Researcher: The target is a PadR family transcriptional regulator from Mogibacterium: MKNDKLSGNTEMLVLNLLNEKDMYGYEIIATLRQRSENVFDLKTGTLYPLLHQLEKKKYLKAYEQEVGGKRRKYYSITALGRAFVKEKELQWKVYMKAVNQVIDGK

The starting design is a minibinder of 81 residues: SLEEEKEAIRDDIEDTASDIQEKLVNEITALEEEIEKDEENGLGGSEEVIINKIIIKILWAIIKFIQKISDILVAAVFSIQ

Co-folded model of the target and the binder:
């Protein structure tokens, strides 16, 4: 697993986290790190190009909110983004099932 | 504990870097919107569009540089004691 560079499925992981709640950029990194027990250590310099592309695709929208005296840009998944992540998760599950059948079938 | 204190300092460093990088992306977005407007108006080959594309590349490079600075600072924190 690449720790400092996005894989083809990192979009799905980020959008899946945002499907649970709105998050600011560093919160996404911290949550992914914690939930994966440090397997996914996404760097901010990698995350922000990804978030930028997802906004351009209309999978995310952003808004500002003040939390603890600090204004933060929060990212919110859109209906289009939810549809995209659902499709990608189904594709991933089909792929993983196929891979496991080959490995386990030897 | 000392490990918890180091983690808190790392979070602060990375969150600060993230905040700066996010502001730079906002500038990139504004420049991209200006380029799109100019291209829709037939001005895609203009000097202004060329300059704005260069500025965007520079802003992405600065975002990467901030990442390197953040990584150096975090490494320094975890080398203490």
């Amino acid at each position: 697993m690449k720790n400092d560079k996005l894989s083809g499925n990192t979009e799905m992981l980020v959008l899946n986290l945002l499907n649970e709640k709105d998050m600011y950029g560093y919160e996404i990194i911290a949550t992914l790190r914690q939930r994966s027990e440090n397997v996914f250590d996404l760097k901010t310099g990698t995350l922000y190009p990804l978030l930028h592309q997802l906004e351009k695709k209309k999978y995310l929208k952003a808004y500002e909110q003040e939390v603890g005296g600090k204004r933060r840009k929060y990212y919110s998944i859109t209906a289009l983004g939810r549809a995209f992540v659902k499709e990608k998760e189904l594709q991933w599950k089909v792929y993983m099932k196929a891979v496991n059948q080959v490995i386990d079938g030897k | 504990s000392l490990e918890e204190e180091k983690e808190a300092i790392r979070d602060d460093i990375e969150d600060t870097a993230s905040d700066i990088q996010e502001k730079l992306v906002n500038e990139i977005t504004a420049l991209e919107e200006e380029i799109e407007k100019d291209e829709e108006n037939g001005l895609g080959g203009s000097e202004e569009v060329i300059i704005n594309k260069i500025i965007i590349k520079i802003l992405w490079a600065i975002i990467k540089f901030i990442q390197k600075i953040s990584d150096i600072l975090v490494a320094a924190v975890f080398s203490i004691q």

Where do they meet?

Modeller: The binder's first helix runs past the target's helical residues Tyr26, Arg33, Tyr48 and His52, and past strand residues Lys70, Arg72 and Lys73. Its second helix meets the target from Lys43 to His52. All structures and outcomes here are computed, not measured. Each trial makes one mutation in the incumbent, the best design so far.

Researcher: How would Q67K, in the second helix, change engagement with the target?

Modeller: It is predicted to weaken it greatly. The binder's Gln67 rests against the target's Lys43 and hydrogen-bonds to Thr44 and the Gly45 backbone. With lysine, no reliable binding arrangement emerges. Plausibly, it is repelled by Lys43, and its side chain cannot accept hydrogen bonds.

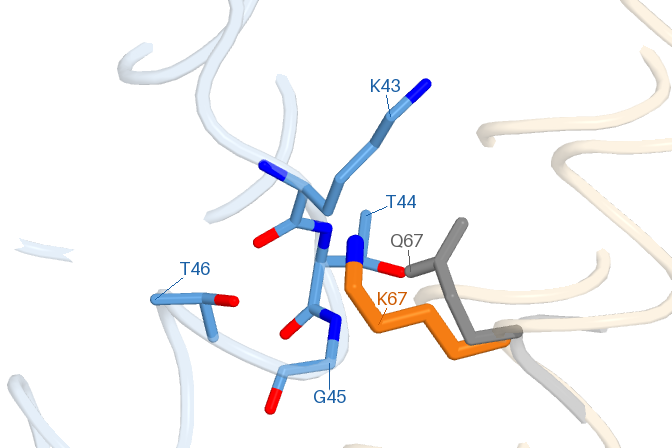
Q67K overlaid on the earlier pose near target Lys43, Thr44 and Gly45, with the old side chain gray, the new one orange and target residues blue. Here and below, any dashes link polar atoms that lie close in one sampled model; the text follows the consensus of the predictions, so the two can differ.

Researcher: Is E14K, in the first helix, an improvement over the incumbent?

Modeller: No, it's a large predicted step backward. The binder's Glu14 packs against and hydrogen-bonds to the target's Tyr26, and forms a salt bridge with its Arg33. The variant's placement is uncertain, probably because reversing the charge turns that attraction into repulsion.

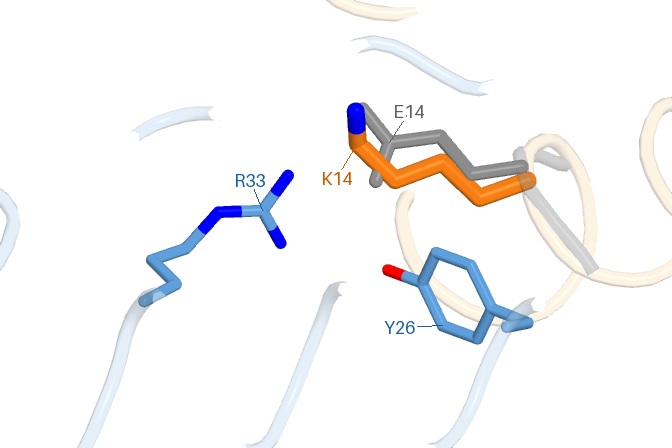
E14K overlaid on the earlier pose, with target Tyr26 and Arg33.

Researcher: With S18L, is binding tightened or loosened?

Modeller: Much loosened, by the look of the prediction. The binder's Ser18 sits against the target's Tyr48 and hydrogen-bonds to it. Leucine is bulkier and has no hydroxyl, so it may not fit, and the complex cannot be modelled with confidence.

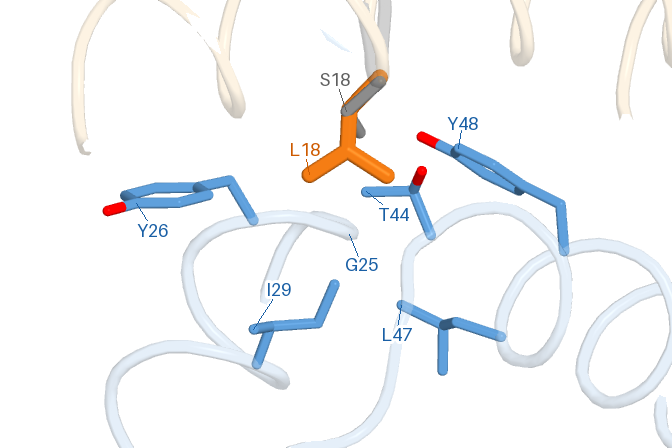
S18L with target Gly25, Tyr26, Thr44 and Tyr48.

Researcher: What does Q67E do to engagement?

Modeller: It is predicted to strengthen it, and becomes the incumbent. The binder's Glu67 keeps the packing on target Lys43 and Gly45 and the bond to the Gly45 backbone, but loses the bonds to Thr44. Elsewhere, binder Arg10 gains a salt bridge with target Asp41, and binder Val25 meets target Tyr48. A negative charge may suit Lys43, though the gain could lie in those other contacts.

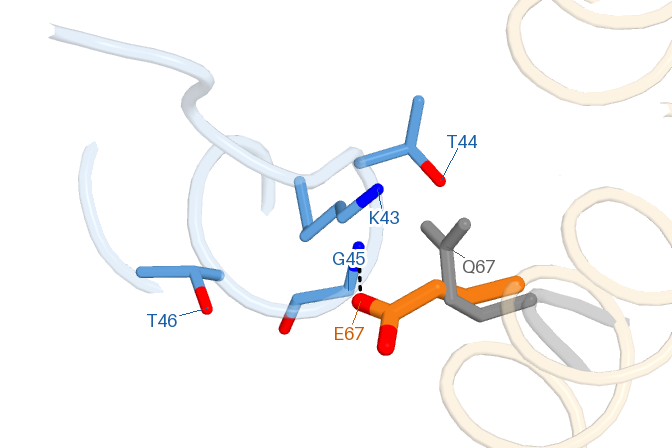
Q67E with target Lys43, Thr44, Gly45 and Thr46.

Researcher: Does S18N improve on that?

Modeller: No, it's a predicted step backward. Asparagine keeps serine's contacts with the target's Tyr48 and also touches its Tyr26, while binder Arg10 loses the bridge to target Asp41. Taken with leucine, this suggests a tight spot where polarity helps but extra bulk costs.

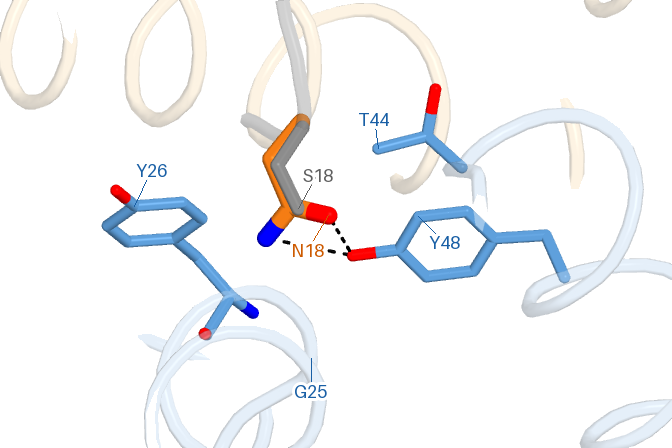
S18N with target Gly25, Tyr26, Thr44 and Tyr48.

Researcher: Does E14T tighten or loosen binding?

Modeller: It loosens it, going by the model. Threonine still packs against the target's Tyr26, but loses glutamate's hydrogen bond to it and the salt bridge to Arg33. Binder Asp11 gains packing on Tyr26, and binder Arg10 loses target Asp41. Removing the charge hurts less than reversing it, which points to the Arg33 pairing.

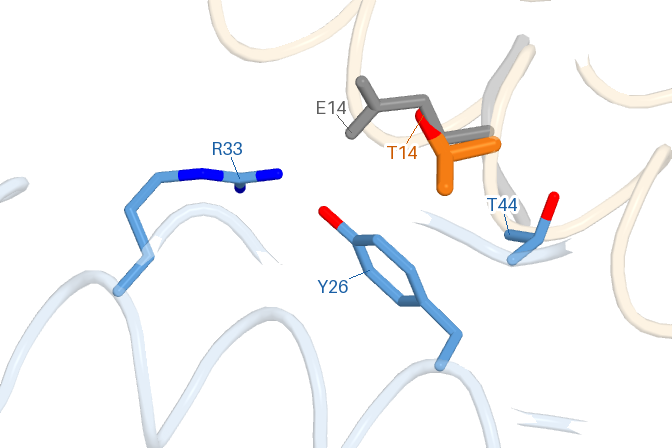
E14T with target Tyr26, Arg33 and Thr44.

Researcher: How would E32D, farther along the first helix, affect engagement?

Modeller: It strengthens the predicted engagement and is carried forward. Like glutamate, aspartate hydrogen-bonds to the target's His52 and forms a salt bridge with its Lys56. Binder Ile28 now packs against His52, while binder Glu67 loses its packing on target Gly45. Perhaps the shorter acid lets the helix settle closer to His52.

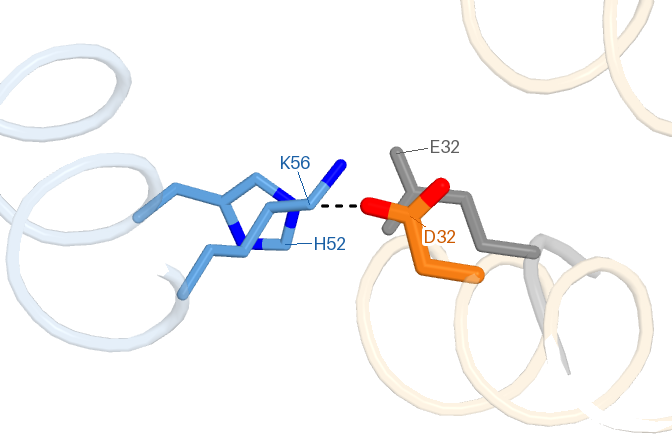
E32D with target His52 and Lys56.

Researcher: Is E67K better than the incumbent?

Modeller: No, it's predicted to be far worse. The binder's Glu67 touches target Lys43 and bonds to the Gly45 backbone, whereas lysine finds no lasting contact. The binder shifts, and its Ser18 and Gln21 lose contacts with target Tyr48, despite gains at target Tyr75 and His52. Repulsion from Lys43 is again a plausible cause.

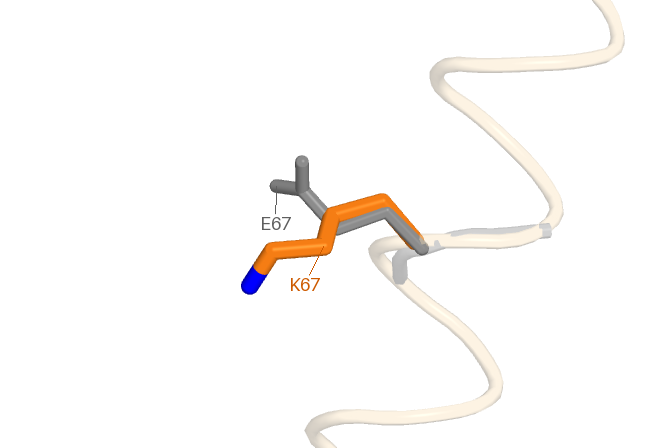
E67K with the old binder overlaid on the new pose and no target residues drawn.

Researcher: With E67Y, is binding tighter or looser?

Modeller: Much looser, as modelled. Tyrosine lies against the target's Lys43 and Gly45 but loses glutamate's backbone hydrogen bond. The binder's first helix also loses contacts with target Arg33, Thr44 and Tyr48. Since tyrosine is uncharged, the position seems to need a suitably placed hydrogen-bond acceptor as well.

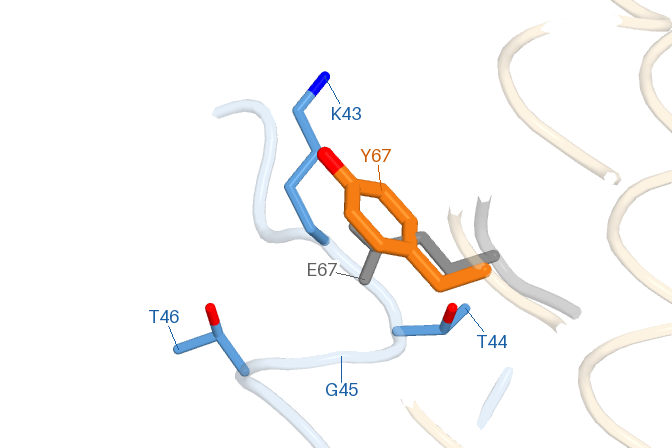
E67Y with target Lys43, Thr44, Gly45 and Thr46.

Researcher: How would K64S, also in the second helix, change engagement?

Modeller: It is expected to weaken it. The binder's Lys64 only grazes the target's Gly45, and serine makes no consistent contact. So small a change doesn't explain the loss, though serine is generally less favorable in a helix.

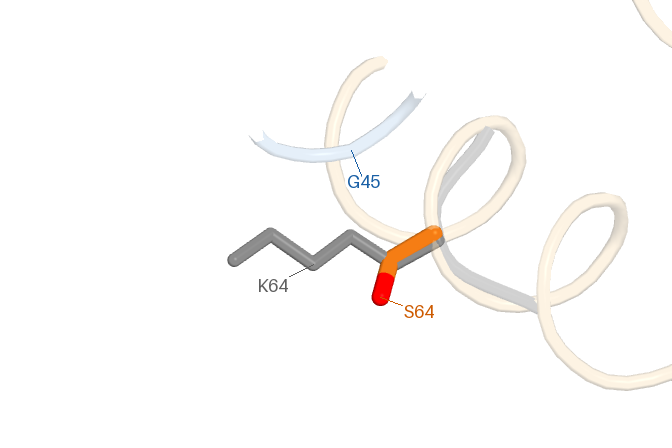
K64S with target Gly45.

Researcher: Is E22Q an improvement?

Modeller: No, it's predicted to be on par. In this incumbent, the binder's Glu22 only brushes target Tyr24, Gly25, Tyr48 and Lys73. Glutamine packs against Lys73 and hydrogen-bonds to target Tyr75, so the negative charge seems dispensable in this setting.

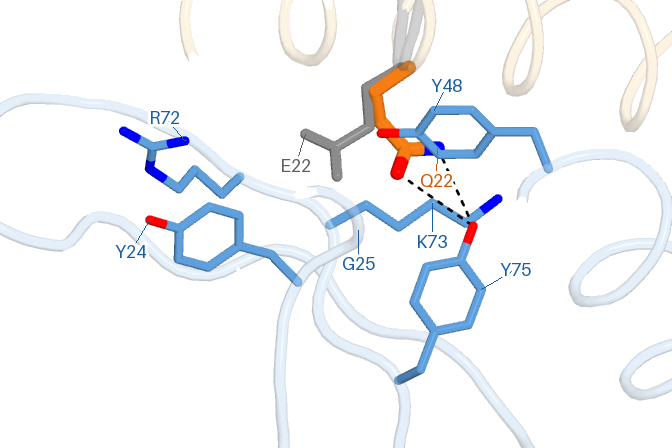
E22Q with target Tyr24, Tyr48, Arg72, Lys73 and Tyr75.

Researcher: Does D15E tighten or loosen things?

Modeller: Seemingly neither, in the prediction. Both acids pack against the target's Tyr26 and form a salt bridge with its Arg72. Glutamate adds a hydrogen bond to target Tyr24, and binder Glu22 comes against Arg72, without clear benefit. Asp15 stays.

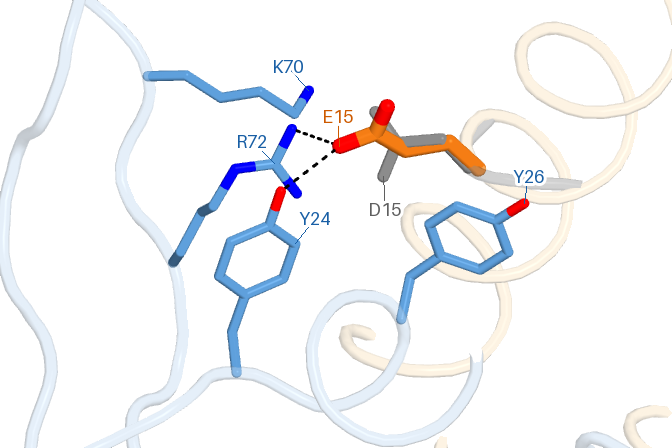
D15E with target Tyr24, Tyr26, Lys70 and Arg72.

Researcher: What would D19Y do to engagement?

Modeller: It is predicted to strengthen it greatly, and becomes the incumbent. The binder's Asp19 touches only target Lys70, while tyrosine lies against both Lys70 and Arg72. Binder Glu22 gains packing and a salt bridge with Arg72, and binder Lys23 bonds to the backbone of target Arg71. Aromatic rings pack well along lysine and arginine side chains, so this one may help seat the helix on the target's strand.

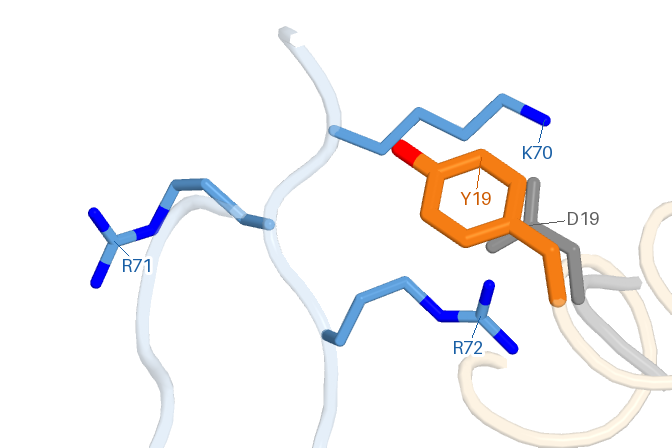
D19Y with target Lys70, Arg71 and Arg72.

Researcher: Does Q21S improve on the incumbent?

Modeller: No, it's a large predicted step backward. The binder's Gln21 hydrogen-bonds to target Thr44 and packs against both Thr44 and Tyr48. Serine keeps only the Thr44 packing, apparently lacking the reach for more. The binder also loses contacts with target Glu64, Arg72 and Lys73.

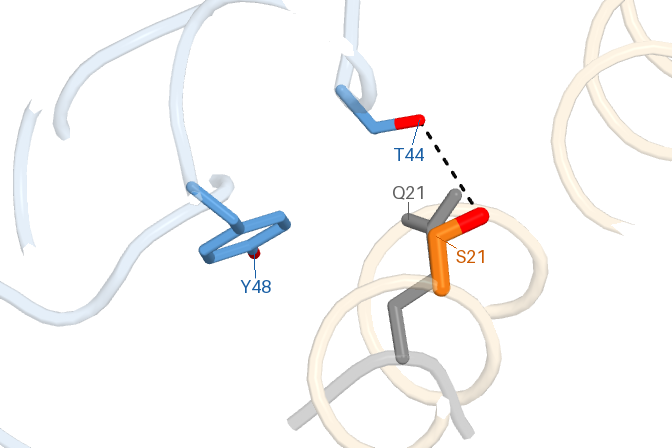
Q21S with target Thr44 and Tyr48.

Researcher: With V25Y, is binding tightened or loosened?

Modeller: Greatly loosened, the model suggests. The binder's Val25 packs against target Tyr48 and Lys73. Tyrosine keeps both and adds hydrogen bonds to target Glu55 and the His52 backbone. But binder Ile28 and Asp32 lose their packing on His52, and binder Glu22 loses its bridge to target Arg72. The ring probably gains its contacts by displacing its neighbors.

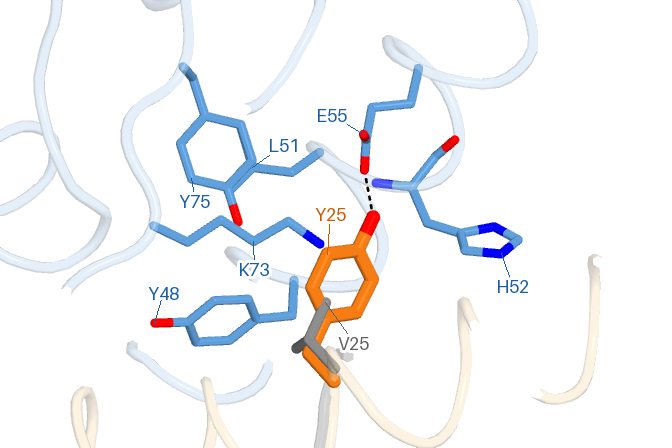
V25Y with target Tyr48, His52, Glu55 and Lys73.

Researcher: How would E67Q, restoring the starting residue, change engagement?

Modeller: It leaves predicted engagement about unchanged, so Glu67 stays. Glutamine keeps the contacts with target Lys43 and the Gly45 backbone and drops the bond to the Thr44 backbone, while binder Arg10 pairs with target Asp41. Glutamate's earlier advantage evidently depends on context. What both residues offer is a similar shape and an oxygen that accepts hydrogen bonds.

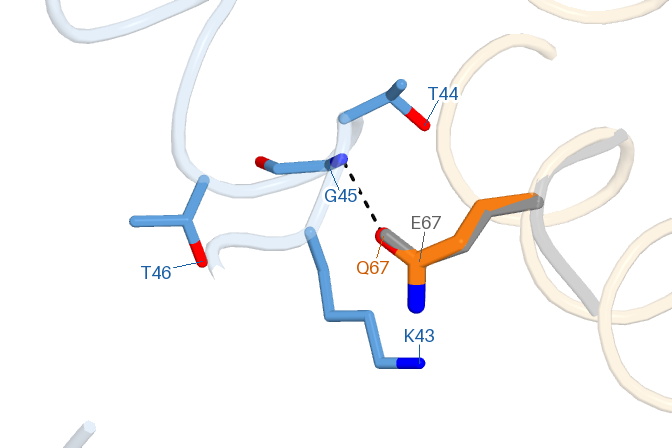
E67Q with target Lys43, Thr44, Gly45 and Thr46.

Researcher: Is E22K an improvement?

Modeller: No, it's predicted to be far worse. The binder's Glu22 now packs against target Tyr48, Arg72 and Lys73, bridging to Arg72 and bonding to the Lys73 backbone. Lysine leaves no dependable model of the complex. Since neutral glutamine is tolerated in an earlier incumbent, the likely problem is a positive charge beside two others.

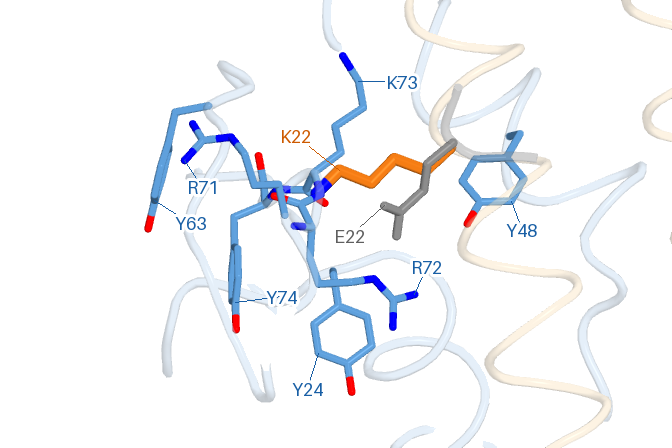
E22K overlaid on the earlier pose, with target Tyr48, Arg72 and Lys73.

Researcher: Does R10Q tighten or loosen binding?

Modeller: Neither, as computed. The binder's Arg10 rests against the target's Arg33 despite their like charges, and glutamine scarcely reaches it. Lost packing and relieved repulsion may cancel. Arg10 stays.

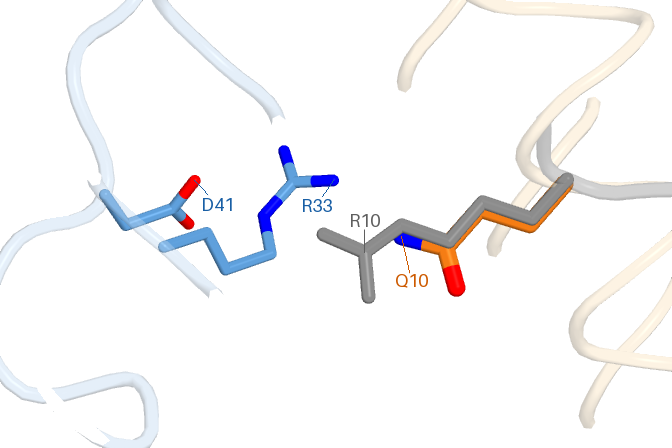
R10Q with target Arg33 and Asp41.

Researcher: How would D11E change engagement?

Modeller: It leaves it about the same in the prediction, so Asp11 stays. The binder's aspartate hydrogen-bonds to the target's Tyr26, while glutamate makes only glancing contact. That bond appears to contribute little.

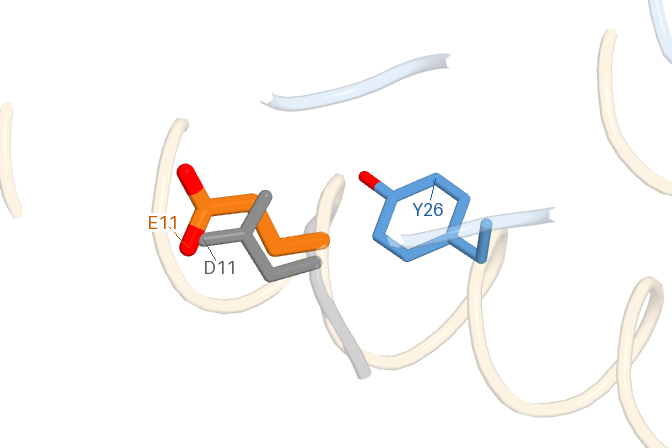
D11E with target Tyr26.

Researcher: Which design is best overall?

Modeller: The one carrying Q67E, E32D and D19Y, which has a confidently modelled interface and is predicted to bind far better than the start: SLEEEKEAIRDDIEDTASYIQEKLVNEITALDEEIEKDEENGLGGSEEVIINKIIIKILWAIIKFIEKISDILVAAVFSIQ

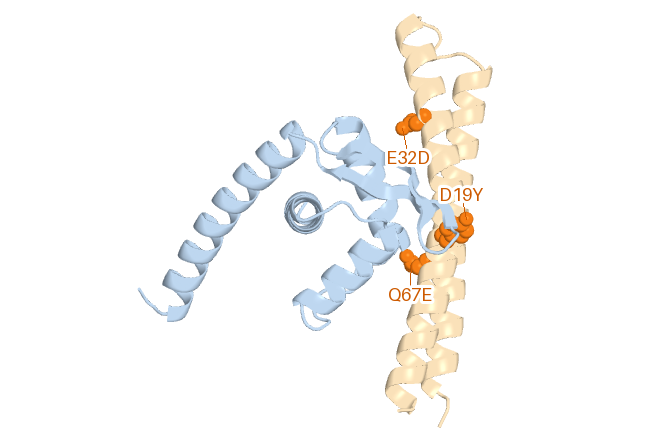
The whole final complex, with the target pale blue, the binder pale orange and the side chains that differ from the start as orange spheres.

Researcher: What does this target want from a binder?

Modeller: The predictions favor acids facing its basic residues: binder Glu14 at target Arg33, either acid at position 15 for Arg72, and Asp32 at His52 and Lys56. They also favor tyrosine at binder position 19, lying along target Lys70 and Arg72.

Around the target's Tyr48, size appears to matter. The preferred binder residues are a small polar Ser18, a longer Gln21 that also bonds to target Thr44, and a compact Val25. Binder Trp60 packs there too, but is untested. Binder position 67 takes glutamate or glutamine to meet the target's backbone at Gly45, and position 22 takes either, at least before Tyr19 is present. Positions 10 and 11 tolerate the changes tried, while Lys64 does better than serine.

The predictions argue against lysine at binder positions 14, 22 and 67, against shortening Glu14 or Gln21, and against bulky residues at 18, 25 and 67, even where they add contacts of their own.